# Fitting a nanobody to a helix and its flanking loops

How does a protein grip a surface made of small hydrophobic side chains, exposed backbone and acidic groups? It has to bury the greasy parts while giving the polar ones something in return for the water they lose. That was the problem posed by a site on the DUF6924 domain-containing protein from Lentzea waywayandensis.

The target sequence: MTTQLPATPDVPVIRTDFSDQEAWERIKAGIGWVTPDEFEANVSFVDDPVFAGATVAELLAAGPDRPTHALLLVVDETTIRSAEHPILVVDLGSEADPDQGWPGEAAGRSFRALPHTIQEIENNLTIANMDWGDFADGVDEDGVRREHMIYGRVEDLEAEADD

The starting nanobody: QVQLQESGGGLVQPGGSLRLSCAASGSISSLDAMGWYRQPPGKQREWVATILSQGKTLYADSVKGRFAISRDNAKNTVYLQMNDLKPEDTAVYYCNAFEDFTRSWGQGTQVTVSS

Predicted structure:
């Protein structure tokens, strides 16, 4: 059994806080939200206690010497313990040409995003359809991105469901 | 940028052991991680083992149970103890340091497992 950061087919969502299993399940469901247009985030959930308490730098140190994905998503203590479950979104060089060099100066930069916003972040950055700043510049004053560009904020989704 | 120099490679029979060393030009205690990679003949470089700043060790499945990574902060050196060596372990072994999302590489040391 491997103890490295797993080679996943899709963008890894790494669990590093194991204190609340119900929160973890809610977070997975939020990330896995299927949009009304039937899009979803292409992620692989990594629920392995070997990563408990690992920092982003430690997660990236083991495994391939080049990233295989544009992003790393981390469910850490902040994500688990916050009611809104803000996920740490880490740039692995989403704007770098893999053939020209990586990790570059962009690697390791990050922001927080709510689970329902992960779909568009992952979809668009994975295929290089949008740039990091298109999402990172849209965070609220507290550094958390709460708005899906198409479907809005959580309260907007709840209002439509009540119709 | 830390400089890394590997040593300890050589020719060994199947089932034998080798210990690789990686000497760093500066303190390794402040690095996020150090590790070993290898490049078998005609193949891509692959991960072997990592030791994290807090001492946790991680291994590729192909070497788990046979290889052990360790570090000596006072000597600024990382080691790879390789036991029960197999012909498929033949490769150039590279030391790697990871800090601030940047990797530094040594020049490599050849390990050949052959009867």
């Amino acid at each position: 059994m491997t103890t490295q950061l797993p080679a996943t087919p899709d963008v890894p969502v790494i669990r590093t806080d194991f204190s609340d299993q119900e929160a973890w399940e809610r977070i997975k469901a939020g990330i896995g939200w299927v949009t009304p247009d039937e899009f979803e985030a292409n992620v692989s959930f990594v629920d392995d206690p070997v990563f408990a308490g690992a920092t982003v730098a430690e997660l990236l140190a083991a495994g391939p010497d080049r990233p295989t994905h544009a992003l790393l998503l981390v469910v850490d203590e902040t994500t688990i313990r916050s009611a809104e479950h803000p996920i740490l979104v880490v740039d692995l060089g989403s704007e770098a040409d893999p053939d020209q060099g990586w990790p570059g100066e962009a690697a390791g930069r990050s922001f927080r995003a709510l689970p329902h916003t992960i779909q568009e972040i992952e979809n668009n950055l994975t295929i290089a359809n949008m740039d990091w700043g298109d999402f990172a510049d849209g965070v609220d004053e507290d550094g958390v991105r709460r708005e899906h560009m198409i479907y809005g904020r959580v309260e907007d989704l709840e209002a439509e469901a009540d119709d | 940028q830390v400089q890394l120099q590997e040593s300890g490679g050589g020719l060994v029979q199947p089932g034998g052991s080798l210990r690789l060393s990686c000497a760093a030009s500066g303190s390794i205690s402040s690095l996020d991680a150090m590790g070993w990679y290898r490049q078998p003949p005609g193949k891509q470089r692959e991960w072997v083992a990592t030791i994290l700043s807090q001492g946790k060790t991680l291994y590729a499945d192909s070497v788990k149970g046979r290889f052990a990574i360790s570090r000596d902060n006072a000597k600024n050196t990382v080691y790879l103890q390789m036991n029960d060596l197999k012909p498929e372990d033949t490769a150039v072994y590279y030391c790697n340091a990871f800090e601030d999302f940047t990797r530094s590489w040594g020049q490599g040391t050849q390990v050949t497992v052959s009867s």

All structures and binding effects here came from calculation, not experiment. Residues are numbered sequentially along each chain, not by an antibody scheme. Each mutant was made from the best design so far, which we will call the template.

## CDR2 and the end of the target helix

We begin with S53T, L58M, Y59N and R103M. In the binder's CDR2 loop, Ser53 hydrogen-bonded to target Glu58, Leu58 rested on target Thr3, and Tyr59 grazed the target's N-terminal segment. In CDR3, Arg103 hydrogen-bonded to the backbone of target Leu60 and Ala61 and lay against Asp65. The mutant was predicted to weaken binding greatly, and no reliable complex emerged. Arginine suits the free carbonyls at a helix end, so its loss was a plausible cause.

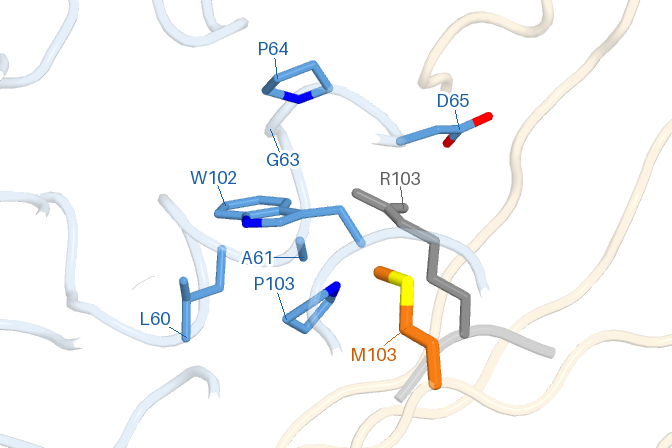
R103M near target Leu60, Ala61 and Asp65, with the old side chain gray, the new one orange and target residues blue. Throughout, dashed lines are the polar contacts of just the one model drawn; the text follows the consensus of the predictions, so the two can differ.

S53R, L58S and R103T again altered the partners of target Glu58, Thr3 and the helix end. The calculation strongly disfavored them and could not place the binder with confidence. Threonine was probably too short to reach where arginine had.

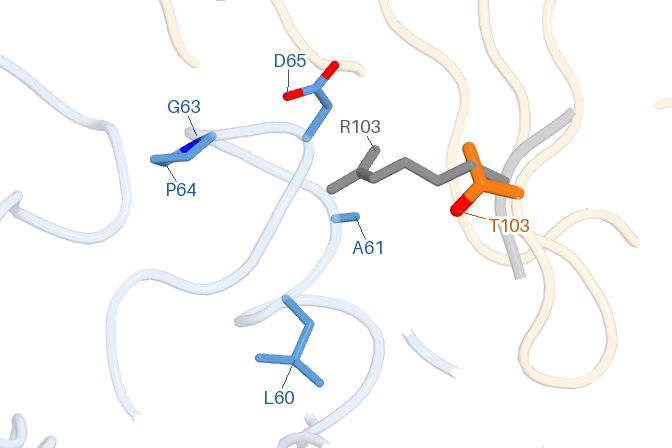
R103T, overlaid on the template's pose, beside target Leu60, Ala61 and Asp65.

## CDR3 and the helix face

L58F changed the binder's contact with target Thr3, while F98L and F101Q removed two rings. Both rings covered target Ala57 and Leu60, with binder Phe98 also reaching Ala61, and Phe101 reaching Val56 and Gly108. The set was predicted to destabilize the complex severely. No dependable pose remained, perhaps because too much nonpolar cover had gone.

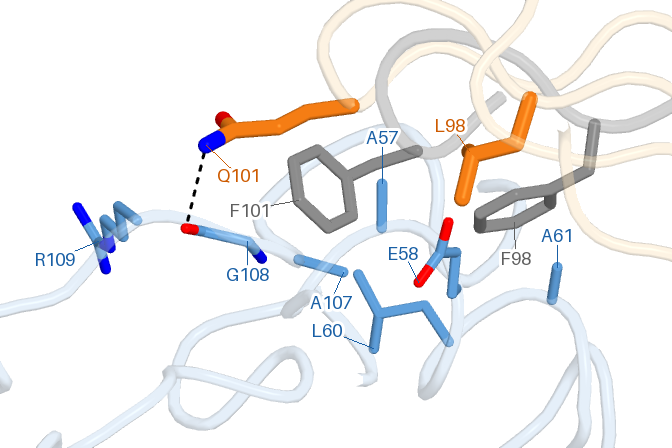
F101Q and F98L near target Ala57, Leu60, Ala61 and Gly108.

L58F and F98W enlarged the side chains on target Thr3 and the helix face, and T102I replaced a threonine that skimmed target Pro103. This was expected to hurt badly. The binder's position became uncertain, so crowding by the larger rings was only a guess.

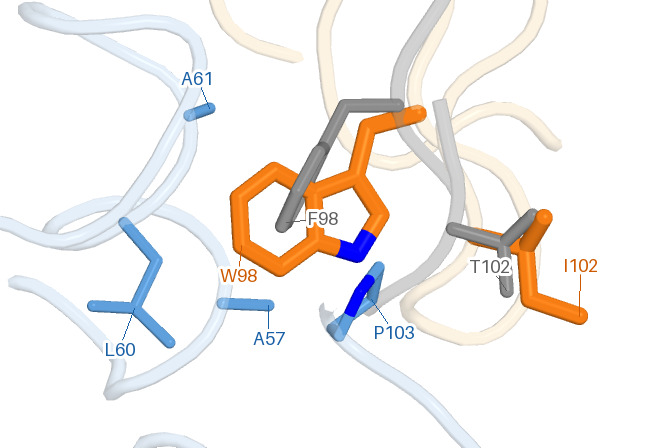
F98W and T102I, overlaid on the template's pose, with target Ala57, Leu60, Ala61 and Pro103.

Y59H, F98P and R103L changed a marginal contact with the target's N-terminus, a ring on its helix and the arginine at the helix end. Binding was predicted to be greatly impaired, with no credible pose. Leucine's side chain cannot donate hydrogen bonds, and proline may have distorted CDR3.

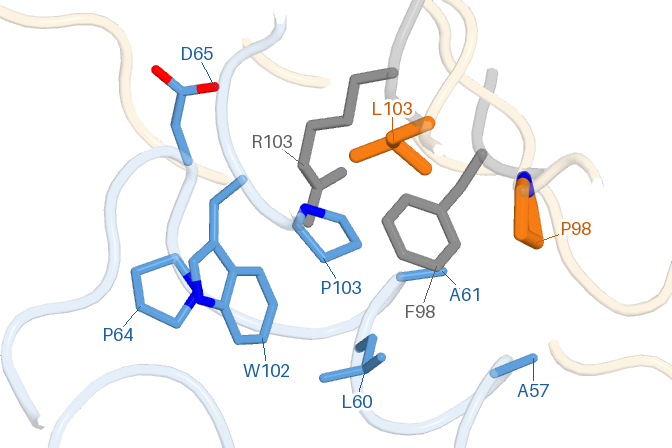
R103L and F98P beside target Ala57, Leu60, Ala61 and Asp65.

L52F and L58F put rings where leucines had met target Glu58 and Thr3, while F101S removed the ring against target Val56 and Leu60. The mutant was heavily disfavored by the calculation and found no settled placement. Extra aromatic bulk in CDR2 apparently could not stand in for the CDR3 ring.

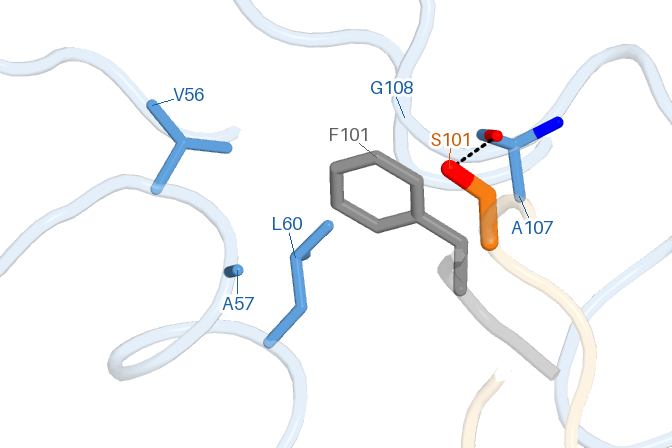
F101S among target Val56, Ala57, Leu60 and Gly108.

S53Y replaced the serine bonded to target Glu58, and F98M and F101Y changed both rings on the helix. The combination was predicted to weaken binding. Binder Tyr101 kept the old ring's contacts, but Met98 missed target Ala57 and Tyr53 found no lasting partner. Binder Thr50 gained a hydrogen bond to the backbone of target Ala61, while Arg103 lost its own, along with its contact to target Asp65, and binder Trp47 left target Gly63. These scattered losses probably added up.

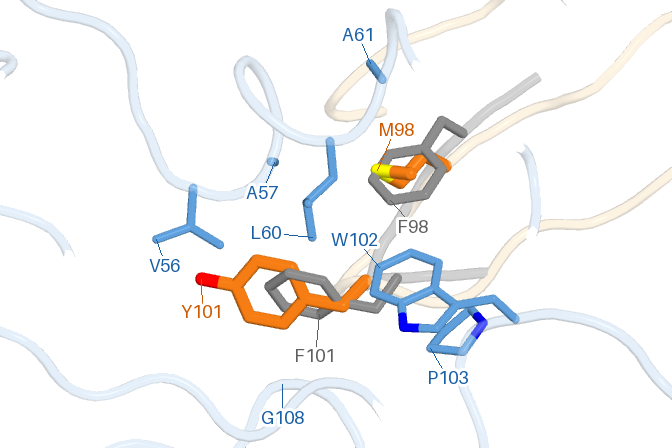
F101Y and F98M with target Val56, Ala57, Leu60 and Ala61.

## Around target Glu58 and the N-terminus

Next came L52N, Q54K, L58M and Y59E. Binder Leu52 lay against target Glu58, which Gln54 only brushed; binder Leu58 sat on target Thr3, with Tyr59 loosely alongside. This mutant was predicted to improve binding and became the template. Its Lys54 formed a salt bridge with target Glu58, and its Met58 spread across target Thr2, Thr3 and Ala62. Since Asn52 and Glu59 made little or no contact, the charge pair and broader packing were the likelier contributors, though neither was tested alone.

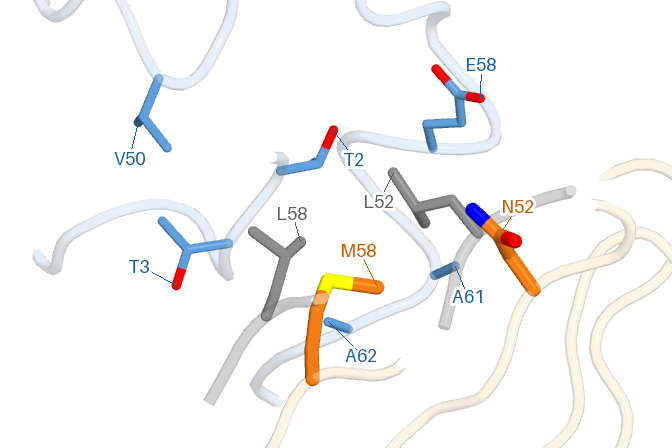
L58M and L52N near target Thr2, Thr3, Glu58 and Ala62.

N52L reverted the asparagine that hardly reached target Glu58, K56E replaced a lysine by then without a steady partner, and F98Y added a hydroxyl to a ring on the helix. The calculation favored the set, and all three were carried forward. Binder Leu52 again leaned on target Glu58, Tyr98 kept the helix contacts, and Phe101 picked up target Val90. Binder Glu56 hydrogen-bonded to the backbone of target Met1, although it sat near the like charge of Glu58. The gains presumably outweighed that repulsion.

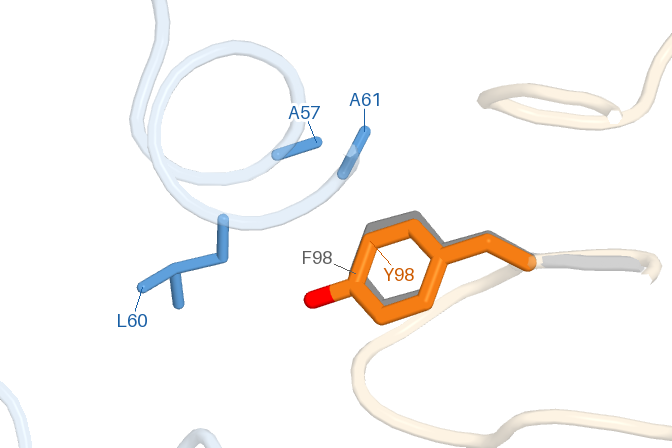
F98Y against target Ala57, Leu60 and Ala61.

## Both flanks of the helix

T50W enlarged a threonine lying on target Ala61 and Ala62, F101K put a charge in place of the ring on target Val56, Leu60 and Val90, and R103Y replaced the arginine at the helix end. Together they were predicted to destabilize the complex greatly. No trustworthy pose survived; crowding, a buried charge or lost hydrogen bonds could each have contributed.

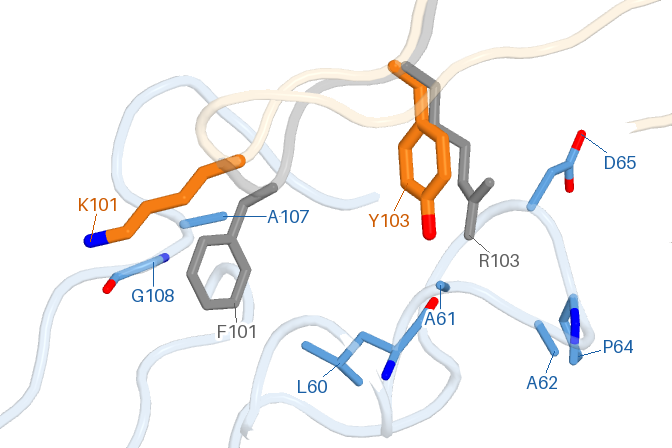
F101K and R103Y, overlaid on the template's pose, near target Leu60, Ala61, Asp65 and Gly108.

K54S and E56Y replaced the binder's links to target Glu58 and Met1, and F101W enlarged the ring by target Val56. The mutant was expected to hurt considerably, and its docking was unresolved. Losing the salt bridge may have mattered as much as adding bulk.

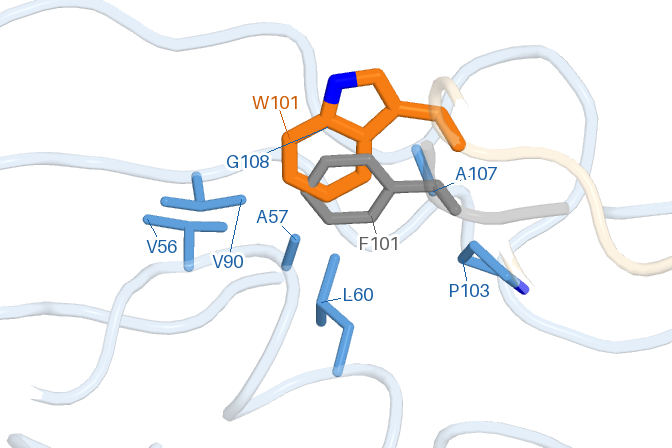
F101W among target Val56, Leu60, Val90 and Gly108.

K54R swapped the cation paired with target Glu58, M58L changed the side chain spanning target Thr2, Thr3 and Ala62, and D100G removed an aspartate with no stable contact. Binding was predicted to weaken sharply, leaving no convincing complex. The contacts did not explain so large an effect, though glycine may have loosened CDR3.

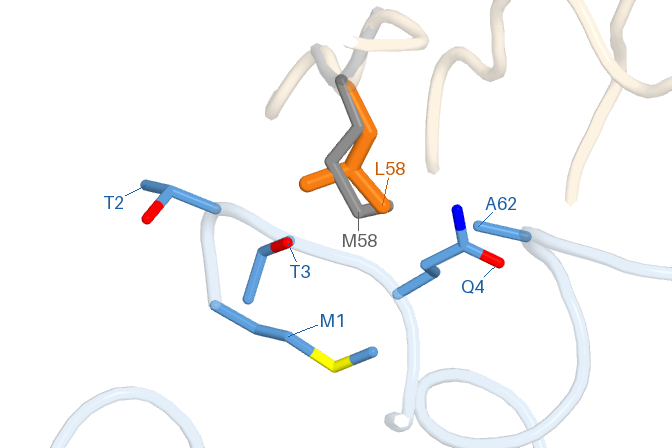
M58L, overlaid on the template's pose, by target Thr2, Thr3 and Ala62.

T50S, L52V, Y98T and F101L all trimmed binder side chains lying along the target from Val56 to Ala62. They were strongly disfavored by the calculation, which gave no firm pose. The smaller residues probably left gaps around the helix.

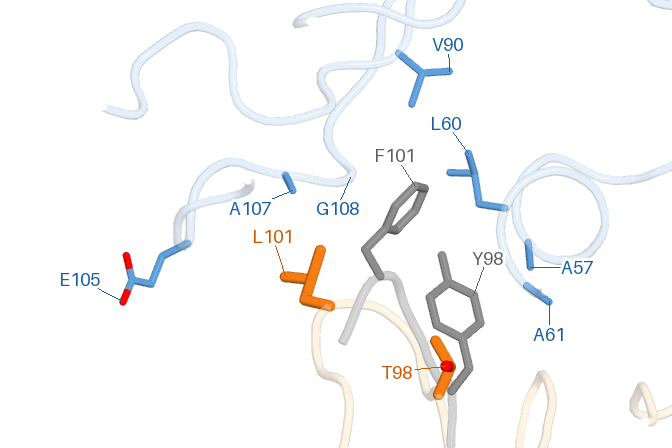
F101L and Y98T, overlaid on the template's pose, with target Ala57, Leu60, Ala61 and Val90.

T50I, Y98M and F101L placed aliphatic groups where threonine had met target Ala61 and Ala62 and the rings had shared target Leu60. This was predicted to impair binding severely. Binder Ile50 kept only target Ala61, Met98 kept only Leu60, and Leu101 touched just Val56 and Ala57. Binder Lys54 lost its salt bridge, Trp47 left target Gly63, and Met58 traded target Thr3 for Met1. Hydrophobicity without the matching shape seemed insufficient.

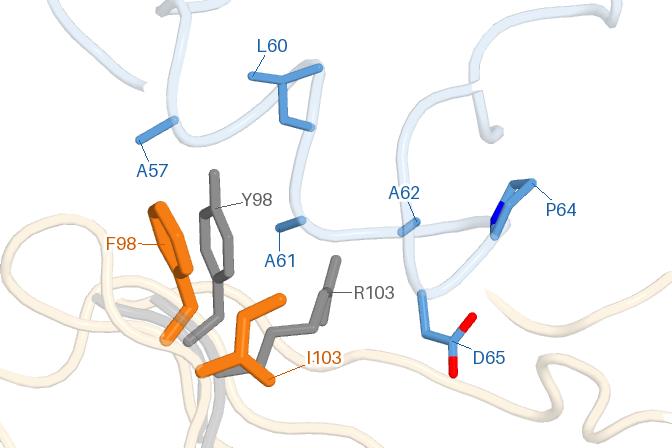
R103I and Y98F, overlaid on the template's pose, near target Leu60, Ala61 and Asp65.

A correction to the order is needed here: the T50I, Y98M and F101L mutant was directly preceded by one carrying D32E, Y98F and R103I, made from the same template. Binder Asp32 and Tyr98 both touched target Ala57, and Arg103 held the helix end. That set was expected to hurt greatly and yielded no reliable pose. Phenylalanine had served at binder position 98 before, so suspicion fell on the other two mutations.

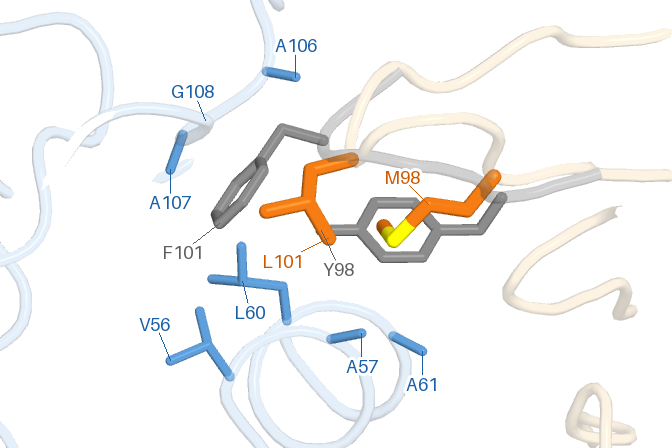
F101L and Y98M beside target Val56, Ala57, Leu60 and Ala61.

## The edges of the site

D32N, K54R and R103N altered the binder's contacts with target Ala57, Glu58 and the helix end. The complex was predicted to be much less stable, and its geometry was uncertain. Every mutant lacking Arg103 had fared this way, suggesting a need for its long, charged side chain, although it was never changed alone.

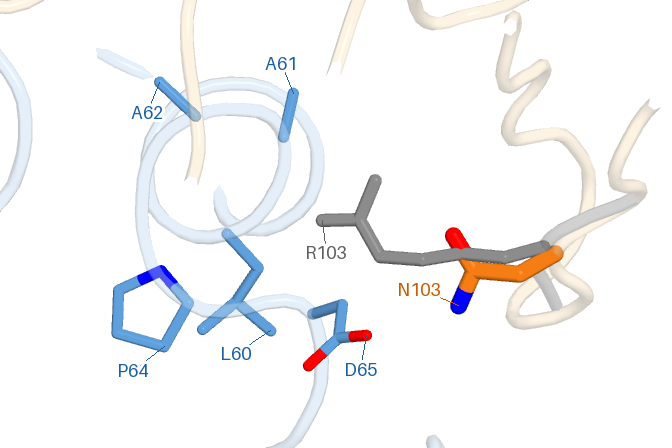
R103N, overlaid on the template's pose, by target Leu60, Ala61 and Asp65.

K54D reversed the charge paired with target Glu58, M58P replaced the methionine on the target's N-terminal segment, and F101S removed the ring by target Val56. The calculation disfavored this heavily and offered no clear pose. Charge repulsion, backbone strain and lost packing were all plausible reasons.

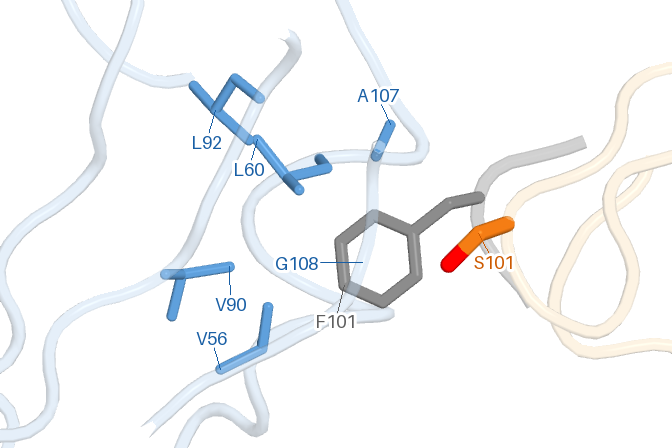
F101S, overlaid on the template's pose, among target Val56, Leu60, Val90 and Gly108.

D32T changed the aspartate on target Ala57, M58I the methionine on target Thr2, Thr3 and Ala62, and E59Y a glutamate without a steady partner. The mutant was predicted to strengthen binding and became the template. Binder Thr32 still touched target Ala57, and Tyr59 remained unengaged. Binder Ile58 kept methionine's contacts and added target Met1, against which binder Glu56 now also packed. Closer N-terminal packing may have helped, as may shedding two negative charges near an acidic target.

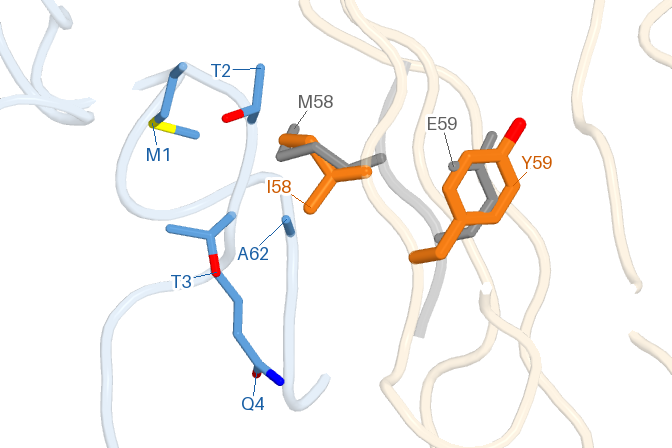
M58I and E59Y near target Met1, Thr2, Thr3 and Ala62.

## The whole interface

That template was the best design overall and was predicted to bind far better than the start. Its net changes were D32T, Q54K, K56E, L58I and F98Y.

Its sequence: QVQLQESGGGLVQPGGSLRLSCAASGSISSLTAMGWYRQPPGKQREWVATILSKGETIYADSVKGRFAISRDNAKNTVYLQMNDLKPEDTAVYYCNAYEDFTRSWGQGTQVTVSS

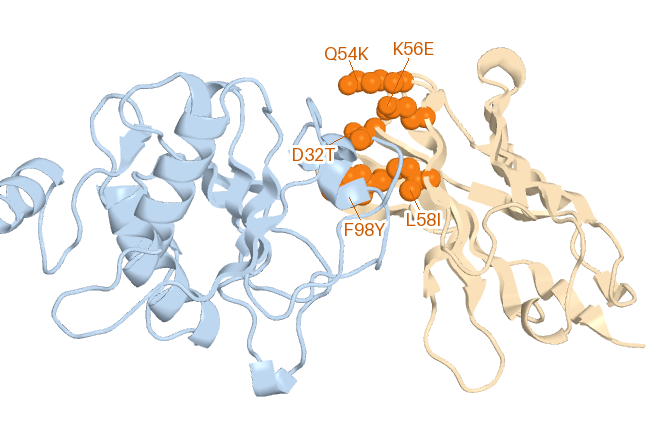
The final complex, with the target pale blue, the binder pale orange and side chains that differ from the start as orange spheres.

So what did this target want? On the helix face, the predictions favored aromatic rings, with Tyr or Phe at binder position 98 and Phe at 101. At the helix end they favored Arg103 for backbone hydrogen bonds and a compact Thr50 against the target's alanines. The binder's framework, where Tyr37, Arg45, Trp47 and Trp105 were never varied, held the following target loop, with Arg45 forming a salt bridge to Asp65.

Around that core, the favored designs offered Leu52 and a positive Lys54 to target Glu58, and Ile or Met at binder position 58 to the target's N-terminal segment, with binder Glu56 bonding to its backbone. The predictions went against combinations that replaced Arg103, removed either CDR3 ring or enlarged one to tryptophan. Because mutations always came in groups, each of these preferences remains an inference.